The target is the uncharacterized Schizosaccharomyces pombe protein C338.12: MSQKSYIVQLKDSVDPASMDKIKSDLEASGAKIGHTYDTVFKGFSVSLPENAVDALSAHPEIQHFEPDQEMHTMKKD

The starting binder is an antibody Fv: VH: QVQLVQSGAEVKKPGASVKVSCKAFGYNFTFAFIHWVRQAPGQGLEWVGWILALFDLTRYAQKFQGRVTMTRDTSISTAYMELSRLRSDDTAVYYCARSRKIHHAFGPSWGQGTMVTVSS VL: DIQMTQSPSSVSASVGDRVTIACQASQYIGNYLNWYQQRPGKAPQLLIYAASNLQSGVPSRFSGSGSGTDFTLTINSLQPEDFATYYCQQGTSEPTTFGGGTKLEIK

This is the structural model for those sequences.
């Protein structure tokens, strides 16, 4: 199963310990945590197998997630 | 080969507790939803709840809330269901099953079932 | 909770017959309806998911149809190994619920 990167947004009310536990649980599963976000929204990027993505939706502190899309060099209007 | 293997049959008295295990082979236990479904003798199927090993998250049917606890040990790929304050109408075969994302279907992996008999 | 009503509760049929089993949900469930076969003394096995999709390894004589609240499992050309109880199950909301079952007896 190929790995795919996701941007995970947590609830604004999440505390640092809960965010750390979510990331730690994911790392223990073999996922790779990328960037951590804390200015515009609380969250992180993570690489997961596609068959694992449903597990993200089960966590009560995860508000939203989406594929981490690559930047395109094409101009768009 | 994907398999779920459950612990053996149990005989209990009313008021006791029972803990059933479900060991997974051949797939990534950590990302799986493990459901528990029971079947009283000669009766249909009844959902008890699920556990997700990744986050140690559980959800229980309201009927069992307060009497059921689901746990897991990821190091041995094993889920557990403990039912307390047993009564005679808890007599059933208890199955574990892996859910599929698509329409929350159970399977193809089901455990073989664990008979729990509650009698005075 | 969503109630799932199966009919008939039992049916007796001969090898080669066509058998249909109905399942009705108490409220709209879209196509989130699954069918299981349970042989005596065995765990249930998934036959059909999402109303009409045949699980890998299930013979093509099994088919499912319907959407919304009314669903049908069909067995074309019944075989001796099809002696079993069949359950429908809704997958839209918790608690996920099952129909009462249909026992298929082969003459």
């Amino acid at each position: 199963m190929s790995q795919k990167s996701y941007i995970v947004q947590l609830k604004d009310s999440v505390d640092p310990a809960s965010m750390d536990k979510i990331k730690s649980d994911l790392e223990a599963s073999g996922a790779k945590i990328g960037h951590t976000y804390d200015t515009v929204f609380k969250g992180f990027s993570v690489s997961l197998p596609e068959n694992a993505v449903d597990a993200l939706s089960a966590h009560p502190e995860i508000q939203h997630f989406e594929p981490d899309q690559e930047m395109h060099t094409m101009k768009k209007d | 080969q994907v398999q779920l293997v459950q612990s053996g049959a149990e005989v209990k008295k009313p008021g006791a507790s029972v803990k059933v295990s479900c060991k997974a082979f051949g797939y990534n236990f950590t990302f799986a939803f493990i459901h528990w479904v029971r079947q009283a003798p000669g009766q249909g199927l009844e959902w008890v709840g699920w556990i997700l090993a990744l986050f140690d998250l559980t959800r229980y049917a309201q009927k069992f809330q307060g009497r059921v606890t689901m746990t897991r040990d990821t190091s041995i790929s094993t889920a557990y269901m403990e039912l307390s304050r047993l009564r005679s109408d808890d007599t059933a075969v208890y199955y574990c099953a892996r859910s599929r994302k698509i329409h929350h279907a159970f399977g193809p992996s089901w455990g073989q079932g664990t008979m729990v008999t509650v009698s005075s | 909770d969503i109630q799932m009503t199966q009919s008939p509760s039992s049916v007796s049929a001969s090898v080669g017959d066509r058998v249909t089993i109905a399942c009705q949900a108490s409220q709209y469930i879209g196509n989130y309806l699954n069918w299981y076969q349970q042989r005596p003394g065995k765990a249930p096995q998934l036959l059909i998911y999402a109303a009409s999709n045949l699980q890998s390894g299930v013979p093509s004589r099994f088919s499912g149809s319907g959407s919304g609240t009314d669903f049908t499992l069909t067995i074309n050309s019944l075989q001796p190994e099809d002696f079993a109880t069949y359950y429908c199950q809704q997958g839209t909301s918790e608690p996920t619920t099952f129909g009462g079952g249909t026992k298929l007896e082969i003459k």

HC and LC denote its heavy and light chains, each numbered sequentially. All structures and outcomes here are computed predictions, with nothing measured in a laboratory.

The site is largely helical, and the starting contacts come from HC loops rather than the LC. In CDR-H1, Thr30 and Phe31 lie near target Ser29, and Phe33 rests on the helix around target Ala55. In CDR-H2, Leu52, Leu54, Phe55 and Leu57 cover a surface including target Ile22, Leu26, Ala55 and His59. Lys101 of CDR-H3 meets target Asp54. This design is the initial parent sequence, and only a mutant that outranks the parent replaces it.

The first mutant, HC F33H, F55V and K101Y, ranks far worse. In the parent, HC Phe33 covers target Asp54, Ala55 and Ala58, while HC Phe55 nestles against target Ile22, Asp25, Leu26 and His59. The mutant cannot be placed reliably, perhaps because both hydrophobic rings are gone.

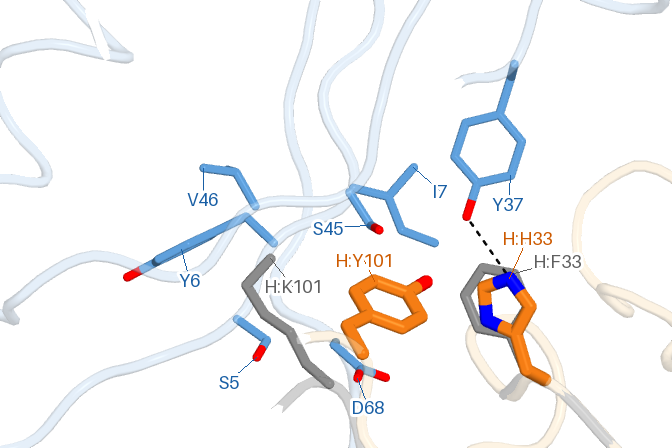
HC K101Y and F33H appear near target Tyr6, Tyr37 and Asp68, with the old binder overlaid on the new pose, old side chains gray, new ones orange and target residues blue. The close-ups each come from a single predicted structure, whose polar contacts are dashed; the description keeps to bonds found in a majority of the models.

HC L54W, F55L and K101H together also rank far worse. They enlarge one side chain beside target Leu26, shrink its neighbor and remove a dependable positive charge near target Asp54. No trustworthy pose emerges to separate these effects.

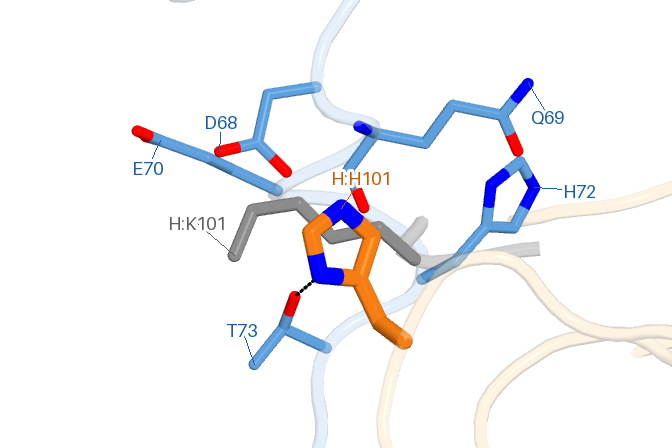
HC K101H is shown near target Asp68, Glu70 and His72, with the old binder overlaid on the new pose.

Combining HC F31L, L54W and F55H gives a far worse ranking. HC Phe31 originally spans target Ser29, Leu48, Pro49 and Ala52, and leucine offers less surface. Histidine keeps a ring at HC 55 but may be too polar for target Ile22 and Leu26. The new contacts are uncertain.

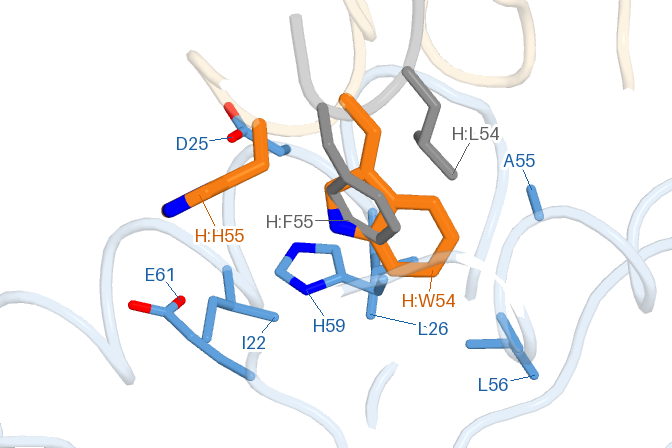
HC L54W and F55H are drawn with target Ile22, Leu26 and His59.

With HC F31M and L54S, the mutant probably ranks worse. Methionine keeps target Ser29 and Ala52 but loses Leu48 and Pro49. Serine gives up target Leu26 and only grazes Asp25, Ser29 and Ala55. A new hydrogen bond from HC Thr30 to target Ser29 seems insufficient to repay the lost hydrophobic packing.

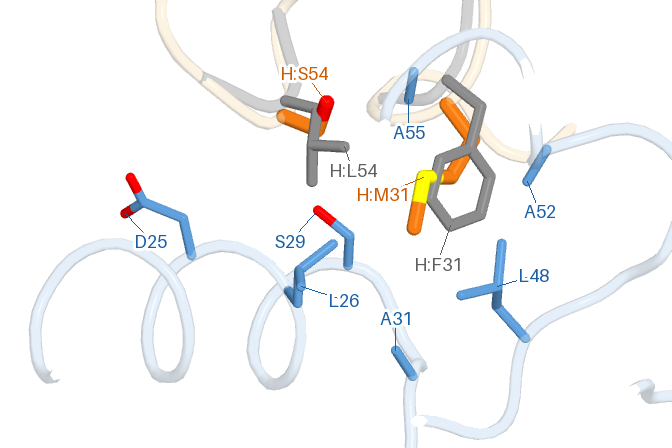
HC F31M and L54S appear with target Leu26, Ser29, Leu48 and Ala52.

The pair HC F55Y and L57V ranks far worse. Tyrosine adds a hydroxyl that may be costly to bury, while valine shortens a side chain that lay against target Ala58, His59 and Pro60. Although both changes look conservative, the pose becomes unreliable.

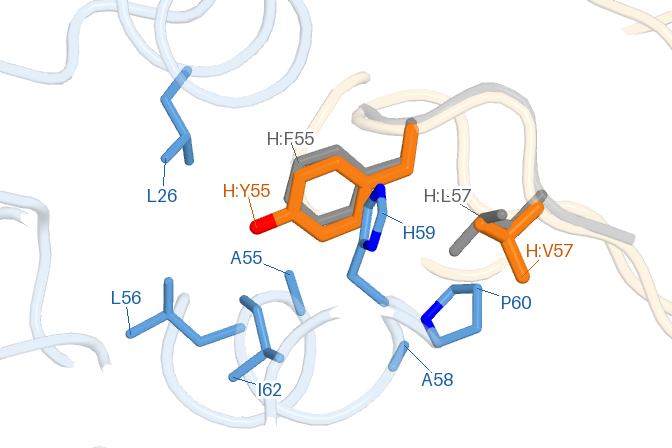
HC F55Y and L57V are shown with target Leu26, His59 and Pro60.

HC L54Y with F55S likewise ranks far worse. Both original residues touch target Leu26, and the mutant finds no convincing placement. An aromatic ring at HC 54 apparently cannot stand in for one removed next door.

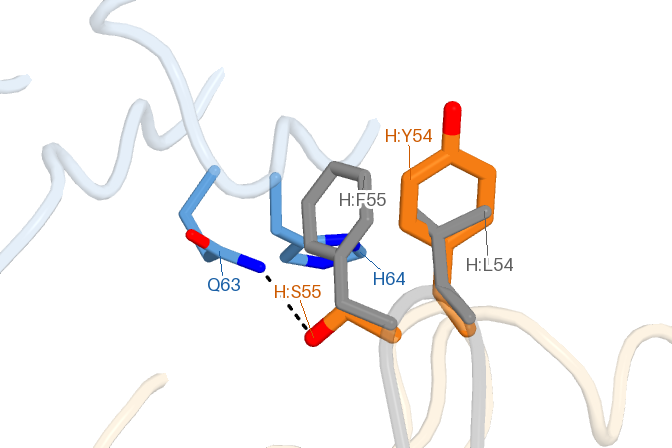
HC F55S and L54Y appear near target Gln63 and His64, with the old binder superimposed on the new pose.

Introducing HC T30Q, F33T and F55T makes the ranking far worse. Small, polar threonines probably cannot cover the surfaces around target Ala55 and Leu26 as the phenylalanines did. With the pose unresolved, the glutamine's effect near target Ser29 is unknown.

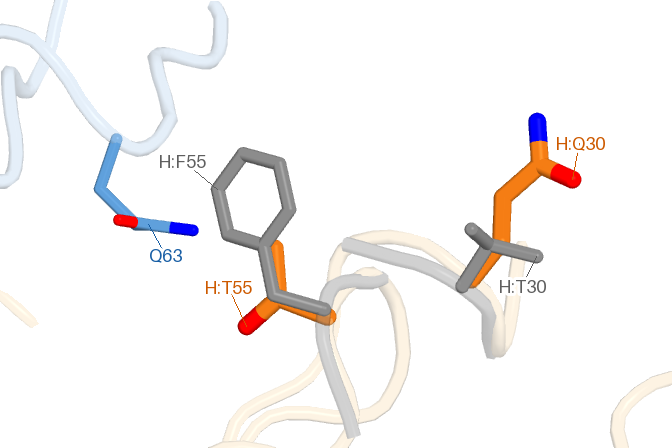
HC F55T and T30Q are drawn with target Gln63, the old binder laid over the new pose.

The mutant carrying HC T30Y, F31W and L54Q ranks about level with the parent sequence, which is kept. Tyrosine adds target Ala28, and tryptophan trades target Ser29 and Leu48 for Asn51. Glutamine leaves target Leu26 but hydrogen-bonds to Ser29 and the Asp25 backbone. Meanwhile HC Phe33 loses target Asp54 and Ala55, so gains and losses may cancel.

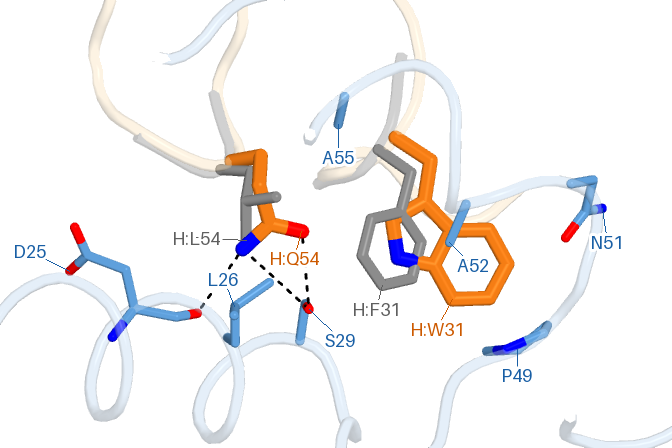
HC F31W and L54Q appear with target Asp25, Ser29, Pro49 and Asn51.

HC L54M plus K101N ranks worse. Methionine keeps target Leu26 and adds Ser29 and Ala55, and asparagine still touches target Asp54, though without a complementary charge. That loss, or HC Phe33 slipping off target Asp54 and Ala55, may outweigh new contacts from HC Tyr27 and Arg100 to target Asn51.

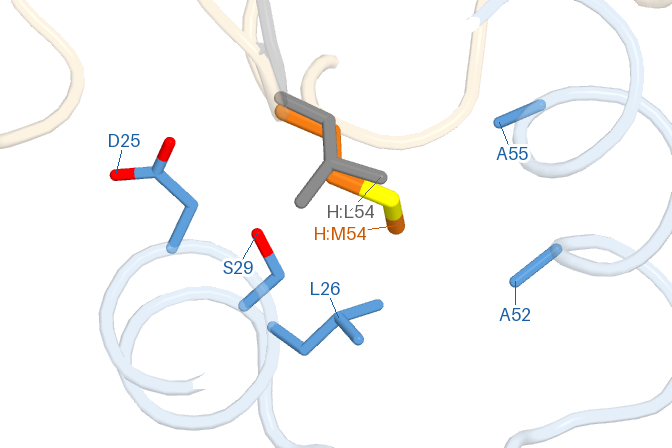
HC L54M is shown with target Leu26, Ser29 and Ala55.

Pairing HC F31M with L57S yields a far worse ranking, and no dependable pose. Since HC Met31 allowed a defined interface earlier, suspicion falls on the serine, which removes hydrophobic bulk beside target Ala58, His59 and Pro60.

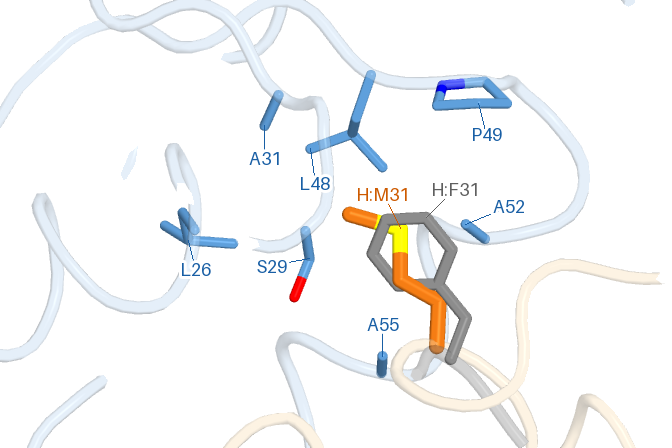
HC F31M is drawn with target Ser29, Leu48, Pro49 and Ala52.

HC L54M and F55T rank far worse together. The antibody's placement is uncertain, whereas it stayed defined in the earlier HC Met54 mutant. Losing the ring against target Ile22 and Leu26 is therefore the likelier cause.

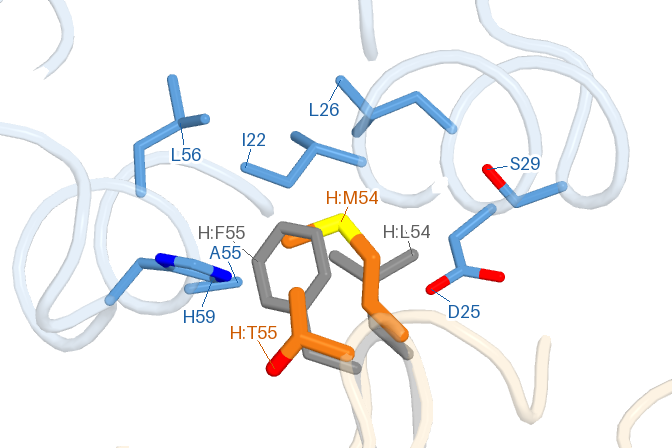
HC F55T and L54M appear with target Ile22, Leu26 and His59.

For HC T30H, F55T and K101R, the ranking is again far worse. Arginine preserves the positive charge that lay beside target Asp54, yet no reliable complex emerges, consistent with a need for HC Phe55.

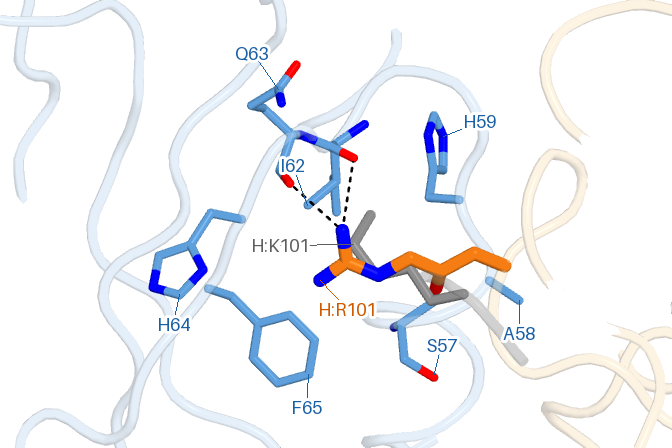
HC K101R is shown near target Ser57, Gln63 and Phe65, with the old binder overlaid on the new pose.

HC T30F with I102R ranks far better and becomes the parent sequence. Phenylalanine covers target Ala28 as well as Ser29, and HC Phe31 gains target Ala55. Arginine brushes target Ala58, whereas isoleucine had no consistent contact. A broad ring lying over small side chains plausibly helps, but neither mutation is tested alone.

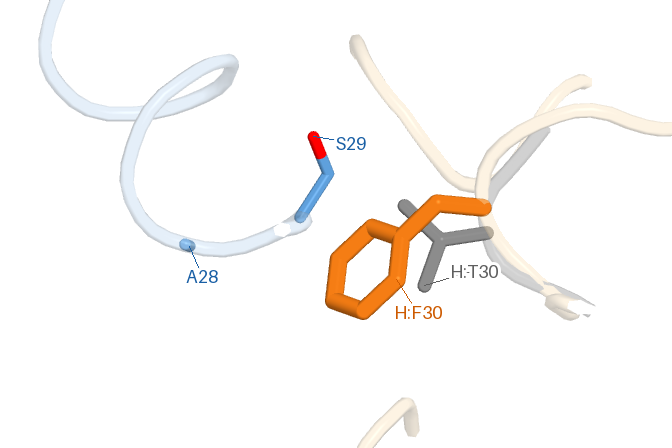
HC T30F is drawn beside target Ala28 and Ser29.

Adding HC F30Y and L57I leaves the ranking essentially unchanged, and neither is kept. Tyrosine covers the same target residues as phenylalanine, while isoleucine trades target Ala58 and Pro60 for His59. HC Asn28 gains a hydrogen bond to the target Ser29 backbone, perhaps offset by HC Phe31 losing target Leu48 and Ala55.

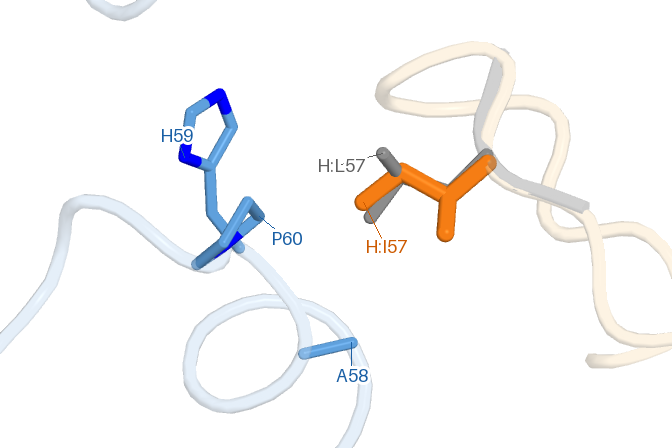
HC L57I appears with target Ala58, His59 and Pro60.

The combination of HC F31Y, R100L and H103R ranks better, and all three are carried forward. Tyrosine loses target Leu48 and Ala55 but keeps Pro49 and Ala52, and hydrogen-bonds to the side chain and backbone of Ser29. HC Asn28 also bonds to that backbone, and HC Lys101 forms a salt bridge with target Asp54. HC 100 only skims target Asn51 and Asp54 before and after, and HC 103 has no lasting contact. The new polar interactions are thus a plausible explanation, though the credit belongs to the set.

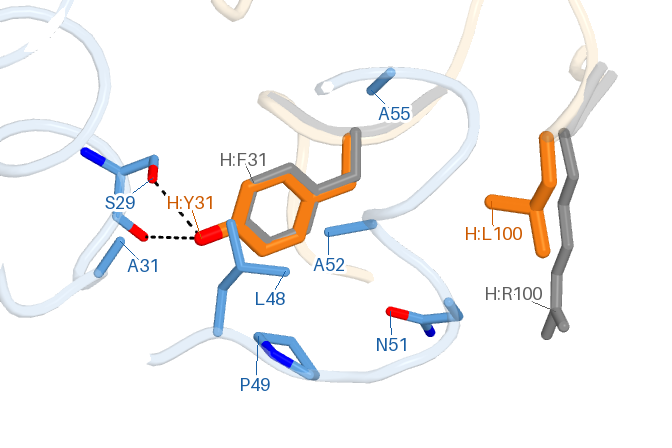
HC F31Y and R100L are shown with target Ser29, Pro49, Asn51 and Ala52.

With HC F55N and L100R, the mutant ranks far worse and its pose is doubtful. Arginine merely restores a residue that earlier parents accommodated. The likelier problem is a small amide replacing the ring that touched target Ile22, Asp25, Leu26, Leu56 and His59.

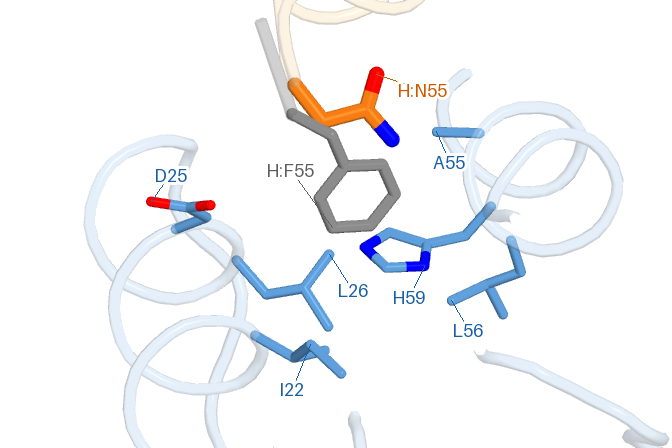
HC F55N is drawn with target Ile22, Leu26, Leu56 and His59.

HC I34M and L57I rank slightly better and enter the parent sequence. Neither residue at HC 34 steadily touches the target, and isoleucine replaces packing against target Ala58 and Pro60 with glancing contact to these and His59. The contacts do not explain this small gain.

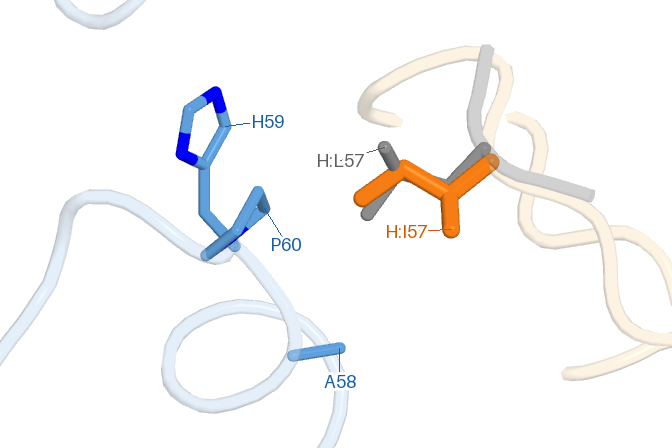
HC L57I is shown beside target Ala58, His59 and Pro60.

The mutant with HC K101R and R102L ranks about the same, so the parent sequence stays. In this parent, HC Lys101 simply rests against target Asp54, and arginine adds a salt bridge. Leucine at HC 102 removes a positive charge and a faint contact with the same aspartate, possibly balancing the gain.

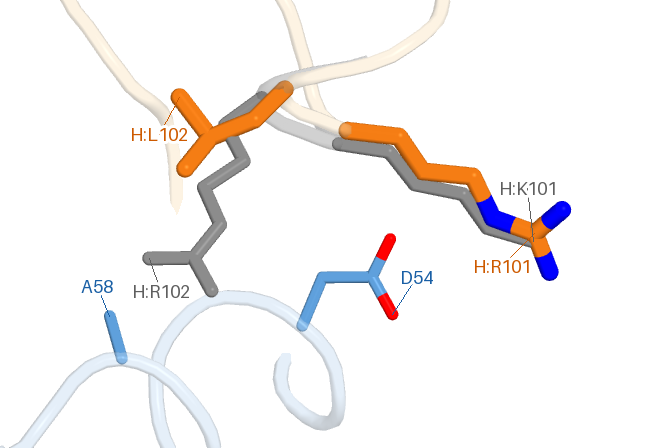
HC K101R and R102L appear with target Asp54 and Ala58.

HC L52Y combined with L54V ranks far worse. Both leucines sit against target Ala55, and HC Leu54 also reaches target Leu26. No credible pose remains. Because serine, glutamine and methionine at HC 54 have each allowed one, crowding by the tyrosine is a reasonable guess.

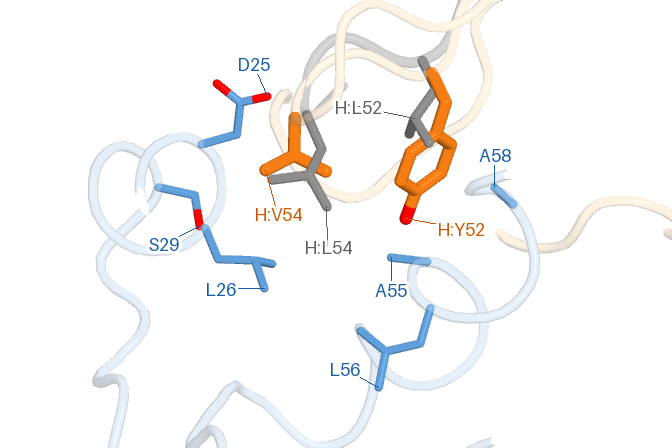
HC L54V and L52Y are drawn with target Leu26, Ala55 and Ala58.

The best design carries HC T30F, F31Y, I34M, L57I, R100L, I102R and H103R, with the LC unchanged. It ranks far better than the start, and its interface is confidently predicted.

Its sequence is: VH: QVQLVQSGAEVKKPGASVKVSCKAFGYNFFYAFMHWVRQAPGQGLEWVGWILALFDITRYAQKFQGRVTMTRDTSISTAYMELSRLRSDDTAVYYCARSLKRRHAFGPSWGQGTMVTVSS VL: DIQMTQSPSSVSASVGDRVTIACQASQYIGNYLNWYQQRPGKAPQLLIYAASNLQSGVPSRFSGSGSGTDFTLTINSLQPEDFATYYCQQGTSEPTTFGGGTKLEIK

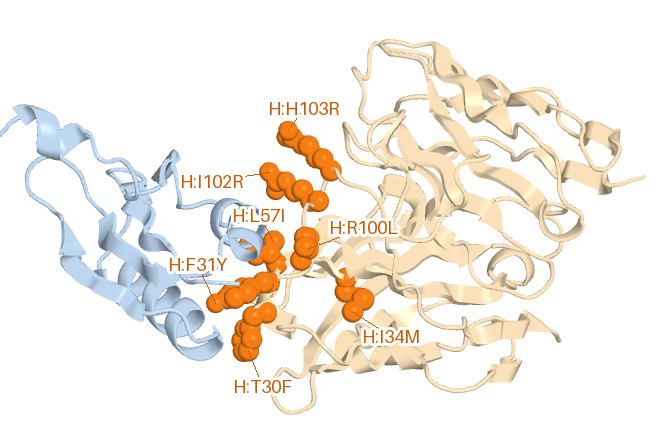
The whole final complex shows the target in pale blue and the binder in pale orange, with side chains that differ from the start as orange spheres.

Against this target, the predictions favor a hydrophobic center with aromatic and polar contacts around it. The clearest preference is phenylalanine at HC 55, against target Ile22, Leu26, Leu56 and His59. Every mutant replacing it ranks far worse, even with tyrosine or leucine, although each carries other mutations too. HC Phe33, Leu52 and Leu54 complete the packing around target Ala55.

At the edge, the predictions favor an aromatic ring at HC 30 over target Ala28 and Ser29, with HC Tyr31 and Asn28 hydrogen-bonding to that serine. Leucine or isoleucine suits HC 57, and lysine or arginine suits HC 101 beside target Asp54. They argue against replacing HC Phe55 and, more tentatively, against enlarging HC 52, shrinking HC 33, 54 or 57, or removing the positive charge at HC 101.